The target is a DUF5675 domain-containing protein from Planctomycetota, possibly a single domain of it. Its site combines an exposed strand, a helical face and nearby loops.

Target sequence: MAAVTKNYRVDGRDDYTLTYQKKWNGTYEIHCSRHPHNPQSRSMNDCHLGSDGKVCVASGKEPRSLDKAKAIGMAFAEGYSHYVRTGIFPNGAKRVNV

Starting antibody Fv: VH: QVQLVQSGAEVKKPGSSVKVSCKASGGTSLSSRFSWVRQAPGQGLEWMGWIIRVIDQANYAQKFQGRVIITADESSNTAYMELNSLKSEDTAVYYCAKTTGLIEDLDTGTKYTYSTIWGQGTMVTVSS VL: DIVLTQTPLSLPVSLGDQASISCRSSQSLDYNDGYTYLHWYLQKPGQSPKLLIYKVSNRASGVPDRFSGSGSGTDFTLKISRVEAEDLGVYFCSQEFGLPPITFGAGTKLELK

Backbone model:
Amino acid sequence: MAAVTKNYRVDGRDDYTLTYQKKWNGTYEIHCSRHPHNPQSRSMNDCHLGSDGKVCVASGKEPRSLDKAKAIGMAFAEGYSHYVRTGIFPNGAKRVNV
Amino acid sequence: QVQLVQSGAEVKKPGSSVKVSCKASGGTSLSSRFSWVRQAPGQGLEWMGWIIRVIDQANYAQKFQGRVIITADESSNTAYMELNSLKSEDTAVYYCAKTTGLIEDLDTGTKYTYSTIWGQGTMVTVSS
Amino acid sequence: DIVLTQTPLSLPVSLGDQASISCRSSQSLDYNDGYTYLHWYLQKPGQSPKLLIYKVSNRASGVPDRFSGSGSGTDFTLKISRVEAEDLGVYFCSQEFGLPPITFGAGTKLELK
Repeated sequence: MAAVTKNYRVDGRDDYTLTYQKKWNGTYEIHCSRHPHNPQSRSMNDCHLGSDGKVCVASGKEPRSLDKAKAIGMAFAEGYSHYVRTGIFPNGAKRVNV
Repeated sequence: QVQLVQSGAEVKKPGSSVKVSCKASGGTSLSSRFSWVRQAPGQGLEWMGWIIRVIDQANYAQKFQGRVIITADESSNTAYMELNSLKSEDTAVYYCAKTTGLIEDLDTGTKYTYSTIWGQGTMVTVSS
Repeated sequence: DIVLTQTPLSLPVSLGDQASISCRSSQSLDYNDGYTYLHWYLQKPGQSPKLLIYKVSNRASGVPDRFSGSGSGTDFTLKISRVEAEDLGVYFCSQEFGLPPITFGAGTKLELK
């Protein structure tokens, strides 16, 4: 049981390739190998994507099923598409009041 | 079909707190953005805040900053809204809403339209 | 915060009439990503709101084609080509201009004359 790779298009314009890799401890990692260009901060805290292409998931919240991993991956893709254009990840990385 | 079922109506005294739950059931969600919106009797809709559970981060309207806490429990698929220091003007119906964006699975051709699904509402009455 | 002003606040109609509801934003809702984050909801008495139109002109699933949305910048319109009894209720515009806070218009009550 190695990995599952999925291809998505967000808002009819942004293409993503996400790989859901099951680990020996039963959790999934999510790796993004294709995404739109990011002209904003590449800090993991801002864009939720590590320099190695790993989608950031809160410690202790790692998915233990493929269905949950896919839900996280698709939520990441939607947020990232918004972030690369606005500098704001929809779930709370707001910069307007700084 | 995804359904959002909220906890029952509550009657509270000024100065107390309320915690409303919102349980998602049915269907597979593509994203998990939970918003809380309230509606005072005879009034319009007022956004309170949201949470995206995958990164466990909430965002609040300035009016409620410091009084509202929005959380989520992935294991029970439930979101919570807690409003503290209640006043009579907090009397309202409180709704949770789950929003998904437009995304296409290029491998299967499945398209997931933008949608927002609302819970049935929870009446909170604040009276002495 | 972005203020949304709806007109009229009450819109009396006869069944079969065309109805038109305006939503004006205190600032442009056109974003630098080429999208406009303006949505429309219908709330019937005793019910939660339901999404009708997202991003100005896109009908939500199951919404009949007699509903249409248009506009750009600060001025937006919801049109109902032929009002039916199930269309009665309060219509809200809302914006999520890519940023919190989300705000709503005060509502337009579509009601029988």

HC and LC mark the antibody's heavy- and light-chain residues, numbered sequentially along each chain; unmarked residues are the target's. All structures and binding effects here come from computation, not experiment.

Initially, HC CDR3 runs along the target from Lys6 to Asp11, HC CDR2 meets Ile72, Pro90 and Asn91, and LC CDR1 reaches Asp11, Arg13, Arg85 and Thr86. Each mutant builds on the best design so far and is compared with it.

What happens on changing HC leucine 30 to lysine and LC proline 100 to serine? The leucine has no lasting target contact, while the proline rests against Lys94.

Prediction: The pair is harmless but is not kept. The pose shifts and neither new residue engages the target steadily, suggesting that the Lys94 contact is dispensable.

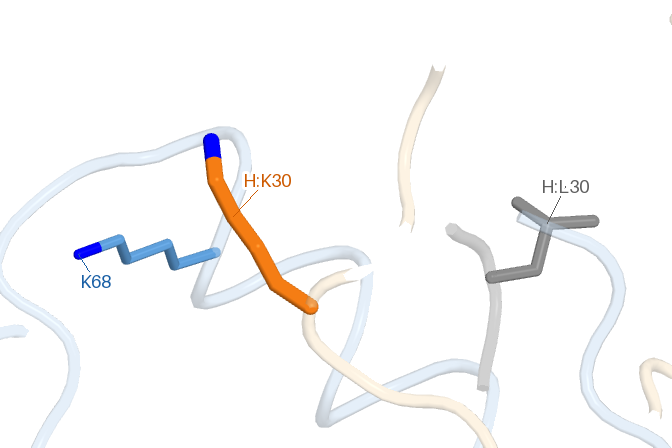
HC leucine 30 to lysine near Lys68, with the old binder overlaid on the new pose; old side chains are gray, new ones orange and target residues blue. Throughout, dashed lines are the polar contacts of just the one model drawn; a bond that most other predictions lack is treated as absent in the text.

How does HC leucine 106 to tyrosine fare? This CDR3 leucine makes a backbone hydrogen bond with Asn7 and lies against Asn7, Tyr8 and Arg9.

Prediction: The mutation impairs binding, and no reliable pose emerges. A bulkier aromatic ring may fit this stretch of strand poorly.

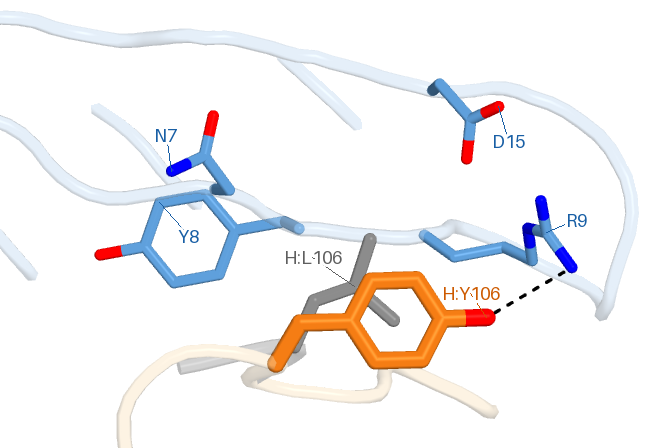
HC leucine 106 to tyrosine, with Asn7, Tyr8, Arg9 and Asp15.

What about HC glutamine 57 to leucine with HC aspartate 107 to leucine? The glutamine grazes Asn91, Gly92 and Ala93. The aspartate forms a salt bridge with Lys6 and hydrogen-bonds to Asn7.

Prediction: Affinity is lower, and the complex cannot be modelled with confidence. Leucine cannot replace the aspartate's polar interactions, a plausible cause, though either mutation could contribute.

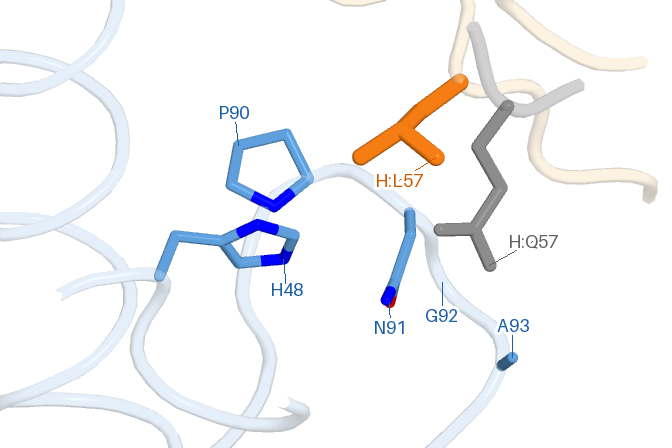
HC glutamine 57 to leucine, with His48 and Pro90 through Ala93.

What follows from HC serine 31 to valine, HC leucine 106 to proline and LC glycine 34 to proline? The serine skims Ala71, Ala75 and Glu78, the leucine lines the strand, and the glycine brushes Arg13.

Prediction: Binding is about unchanged, and the mutant is set aside. In a shifted pose, the valine meets Ala71 and Met74, and LC Pro34 meets Arg13. HC Pro106, lacking an amide hydrogen, loses the backbone bond but still contacts Asn7 and Tyr8. Gains and losses may cancel.

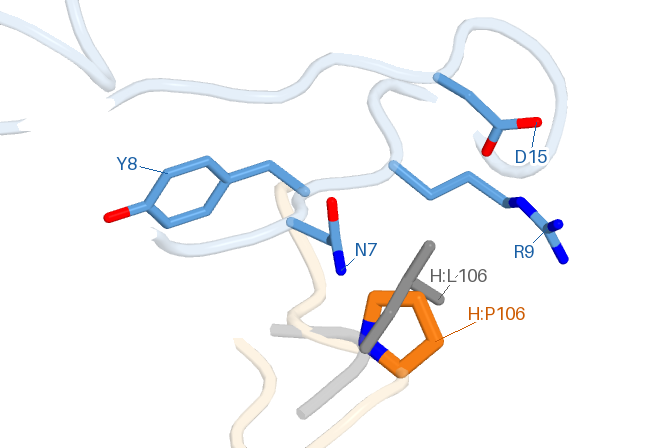
HC leucine 106 to proline, with Asn7, Tyr8, Arg9 and Asp15.

What is the effect of HC isoleucine 103 to valine with HC aspartate 107 to phenylalanine? The isoleucine sits against Tyr8 and Met74, and the aspartate engages Lys6 and Asn7.

Prediction: The combination is harmful and yields no dependable pose. Valine offers less hydrophobic surface, and phenylalanine removes the same polar group as leucine did, so both are suspects.

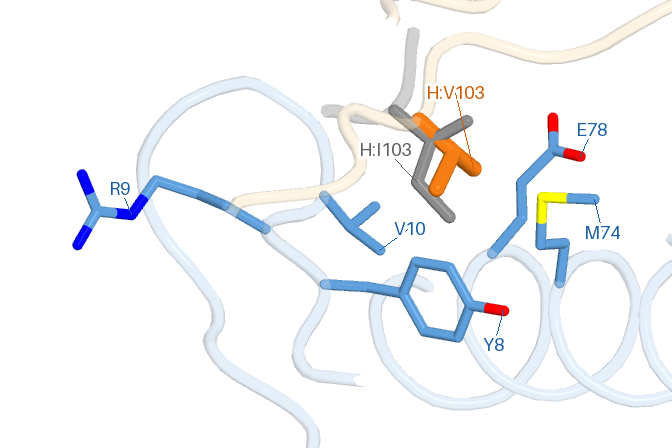
HC isoleucine 103 to valine, with Tyr8, Arg9, Val10, Met74 and Glu78.

How about HC alanine 58 to leucine and LC tyrosine 35 to aspartate? The alanine just reaches Asn91. The tyrosine contacts Asp11 and Arg13 and hydrogen-bonds to the Asp11 backbone.

Prediction: Affinity holds roughly level, so neither is adopted. The leucine only grazes Ala93. The aspartate pairs with Arg13 but sits near Asp11, so attraction may offset repulsion.

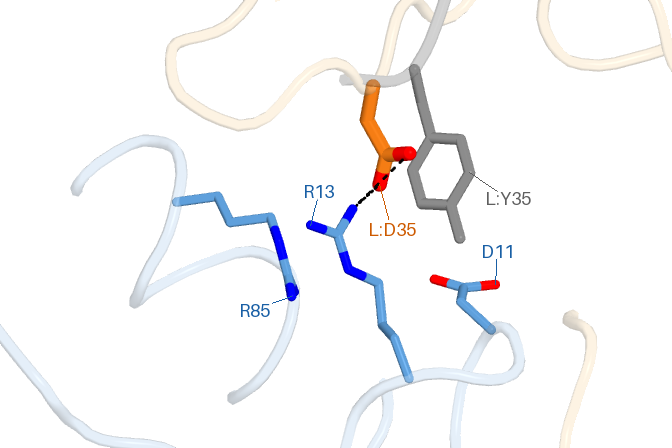
LC tyrosine 35 to aspartate, with Asp11, Arg13 and Arg85.

What does HC leucine 102 to glutamate do? The leucine lies against Asp11, and their backbones share a hydrogen bond.

Prediction: It improves binding and is carried forward. Glutamate preserves both interactions while placing a negative charge beside Asp11, which would normally be unfavorable. The contacts do not explain the gain.

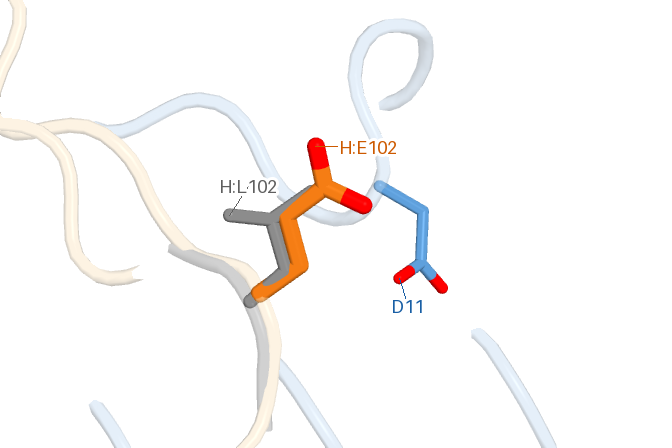
HC leucine 102 to glutamate, with Asp11.

What comes of HC isoleucine 55 to leucine, HC glutamate 104 to tyrosine and LC tyrosine 31 to lysine? Here the isoleucine brushes Asn91, the glutamate pairs with Arg9 through the backbone, and the tyrosine contacts His82 and Thr86.

Prediction: The set is harmless, and the best design so far stands. The leucine reaches Ile72 and Ala75, while the lysine retains Thr86 but not His82. HC Tyr104 keeps the backbone bond, which needs no particular side chain.

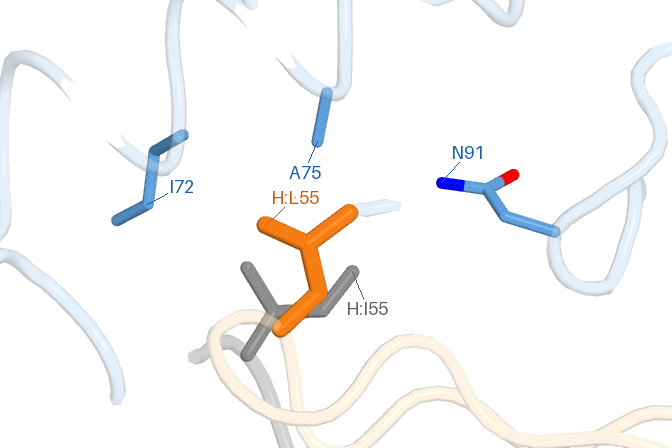
HC isoleucine 55 to leucine, with Ile72, Ala75 and Asn91.

How does HC leucine 106 to tyrosine behave alongside LC tyrosine 31 to phenylalanine and LC tyrosine 35 to histidine? The leucine spans Asn7 to Arg9, LC Tyr31 contacts His82 and Thr86, and LC Tyr35 touches Asp11 and hydrogen-bonds to Arg13.

Prediction: Affinity is lower. HC Tyr106 keeps the backbone bond and adds a hydrogen bond to Arg9, but leaves Tyr8. The phenylalanine preserves its contacts, whereas the histidine hardly reaches Asp11 or Arg13. Given its earlier result alone, HC Tyr106 is a likely contributor.

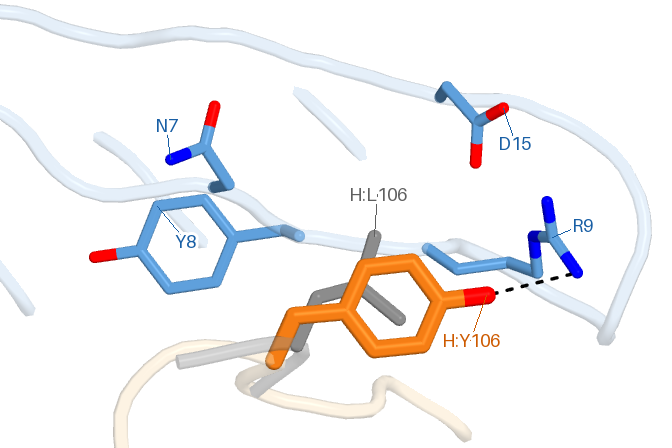
HC leucine 106 to tyrosine, with Asn7, Tyr8, Arg9 and Asp15.

What happens with HC glutamate 102 to arginine? The glutamate is backbone-bonded to Asp11, with their like charges close together.

Prediction: The swap is harmful. Arginine keeps the backbone bond and forms a salt bridge with Asp11, but the pose shifts and LC Tyr31 loses His82. The rearrangement may cost more than the charge pair provides.

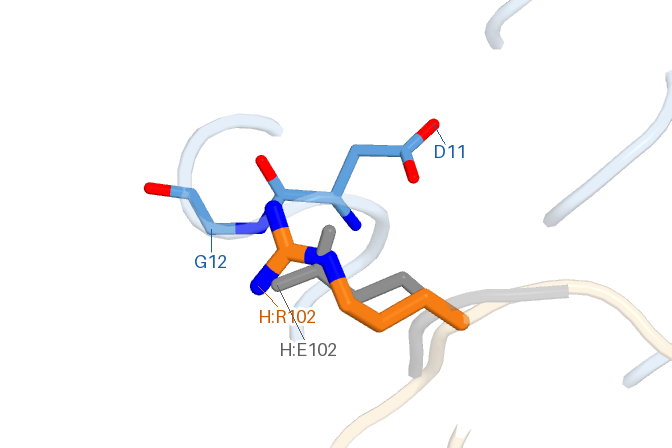
HC glutamate 102 to arginine, with Asp11 and Gly12.

What about HC arginine 53 to methionine, HC glutamate 104 to tryptophan and LC asparagine 32 to arginine? HC Arg53 has no stable contact, the glutamate bonds to the Arg9 backbone, and the asparagine to that of Arg85.

Prediction: Affinity is higher, and this becomes the best design so far. The tryptophan keeps the backbone bond and also lies against Arg9, LC Arg32 contacts Pro39 and Arg85, and the methionine makes no lasting contact. The added packing may help, though no mutation is isolated.

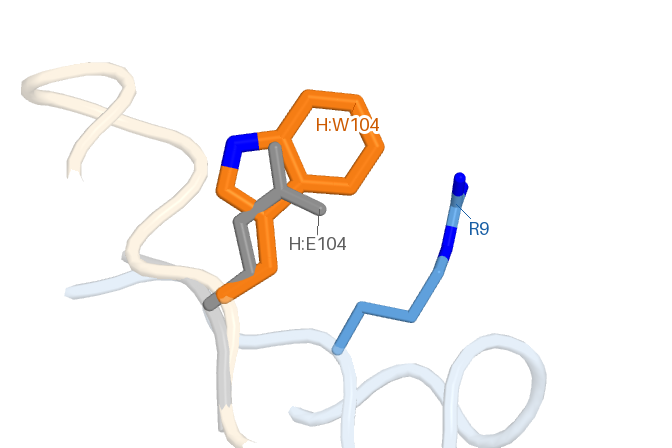
HC glutamate 104 to tryptophan, with Arg9.

What results from LC tyrosine 37 to leucine with LC proline 101 to serine? The tyrosine hydrogen-bonds to Asp11 and rests against His82; the proline has no steady partner.

Prediction: Together they are helpful, and both are kept. The leucine only skims His82, and the serine has no steady partner either. However, LC Tyr35 leaves Asp11, hydrogen-bonds to His82 and settles against Thr86, while LC Asp33 loses its Arg13 salt bridge. The benefit may be indirect, with the smaller leucine letting LC CDR1 resettle.

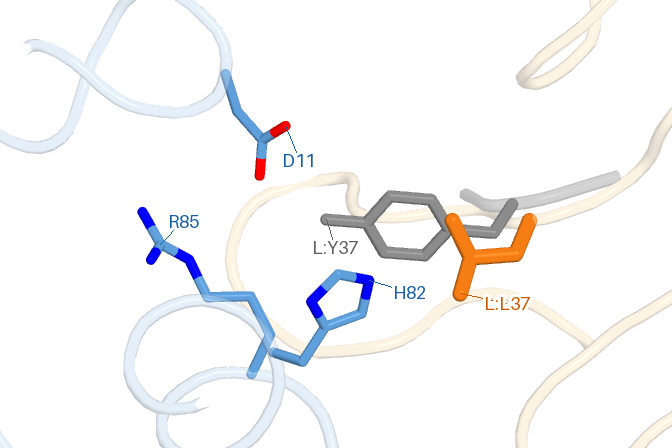
LC tyrosine 37 to leucine, with Asp11, His82 and Arg85.

How do HC aspartate 105 to leucine, HC leucine 106 to serine and LC phenylalanine 97 to leucine fare? The aspartate pairs with Lys6 and touches Tyr8, the leucine covers Asn7 to Arg9, and the phenylalanine contacts His82 and Pro90.

Prediction: They impair binding. HC Leu105 retains Tyr8, but neither it nor HC Asp107 forms a salt bridge with Lys6. The serine hydrogen-bonds to Asn7 yet gives up the strand packing, and LC Leu97 makes only glancing contacts. Lost packing is a plausible cause.

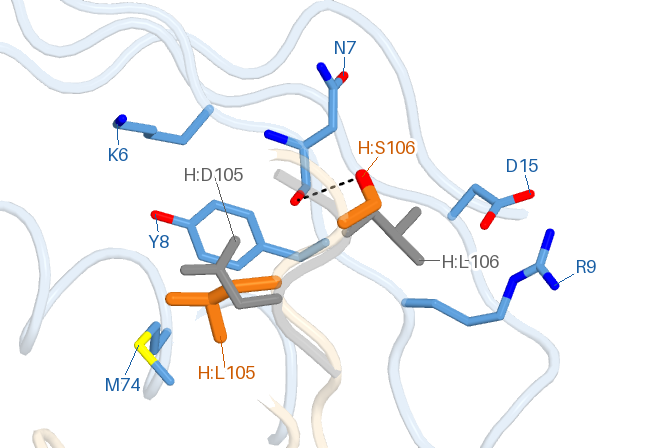
HC leucine 106 to serine and HC aspartate 105 to leucine, with Lys6 through Arg9, Asp15 and Met74.

What do LC tyrosine 31 to histidine and LC leucine 99 to histidine do? The tyrosine sits against Thr86, and the leucine brushes Arg95 and Val98.

Prediction: Affinity stays much the same, and neither is retained. LC His31 keeps Thr86, and LC His99 grazes Ile88. LC Phe97 loses its packing, suggesting that this contact is not essential.

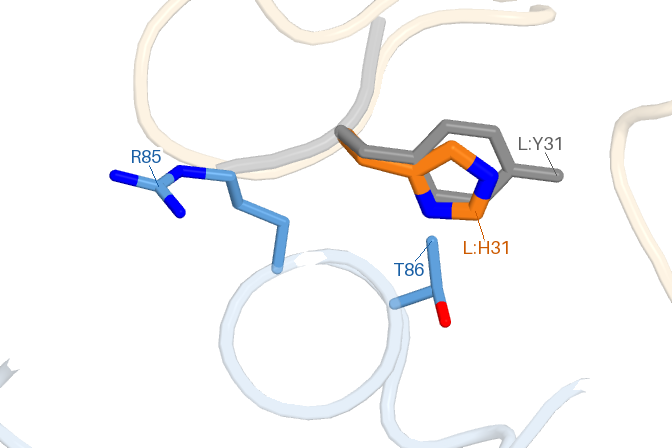
LC tyrosine 31 to histidine, with Arg85 and Thr86.

What is the effect of HC aspartate 105 to phenylalanine, LC arginine 32 to tryptophan and LC leucine 99 to alanine? The aspartate engages Lys6 and Tyr8, the arginine contacts Pro39 and bonds to the Arg85 backbone, and the leucine skims Arg95 and Val98.

Prediction: The mutant is harmless and is not adopted. The phenylalanine contacts Tyr8 and Met74, the tryptophan lies against Arg85, and the alanine brushes His82 and Ile88. The Lys6 salt bridges disappear again, so new contacts can perhaps compensate for them.

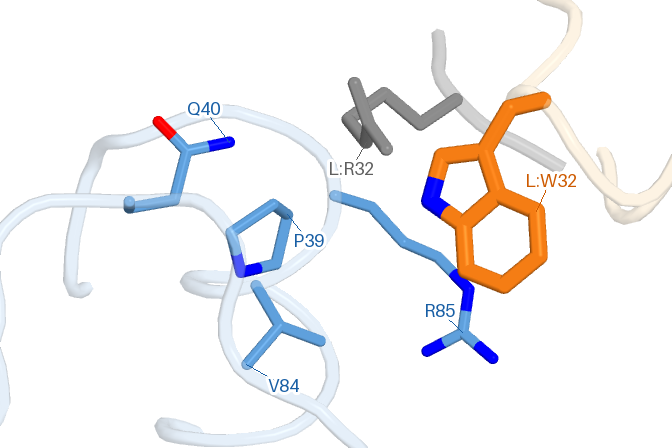
LC arginine 32 to tryptophan, with Pro39, Gln40, Val84 and Arg85.

The best design overall carries HC Met53, HC Glu102, HC Trp104, LC Arg32, LC Leu37 and LC Ser101. Its interface is modelled with confidence, and its predicted affinity is far higher than at the start.

Final sequence: VH: QVQLVQSGAEVKKPGSSVKVSCKASGGTSLSSRFSWVRQAPGQGLEWMGWIIMVIDQANYAQKFQGRVIITADESSNTAYMELNSLKSEDTAVYYCAKTTGEIWDLDTGTKYTYSTIWGQGTMVTVSS VL: DIVLTQTPLSLPVSLGDQASISCRSSQSLDYRDGYTLLHWYLQKPGQSPKLLIYKVSNRASGVPDRFSGSGSGTDFTLKISRVEAEDLGVYFCSQEFGLPSITFGAGTKLELK

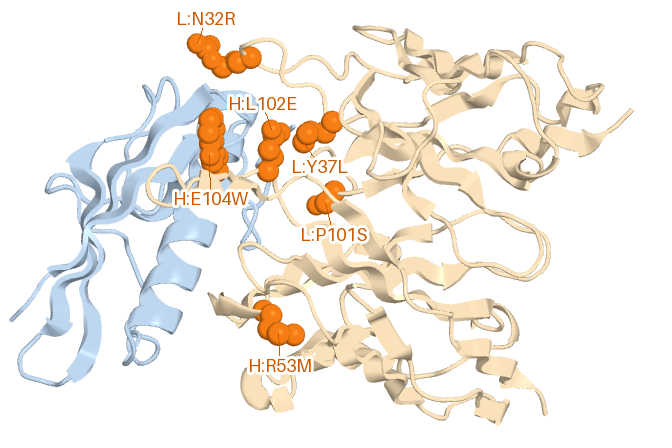
The final complex, with the target pale blue, the binder pale orange and side chains that differ from the start as orange spheres.

The predictions favor an HC CDR3 that pairs its backbone with Asn7, Arg9 and Asp11. Along it, they favor glutamate at HC 102, isoleucine at HC 103 against Tyr8 and Met74, tryptophan at HC 104 against Arg9, leucine at HC 106 against Tyr8, and aspartate at HC 107 bonding to Asn7. Around His82, Arg85 and Thr86, the preferred arrangement has arginine at LC 32, tyrosine at LC 35 and leucine at LC 37, while LC 31 appears tolerant. Many of these preferences rest on combined mutations.

The predictions argue against arginine at HC 102 and tyrosine at HC 106 and, less directly, against serine at HC 106 or hydrophobic residues at HC 107. On this target, backbone pairing with close packing looks a better guide than charge matching alone.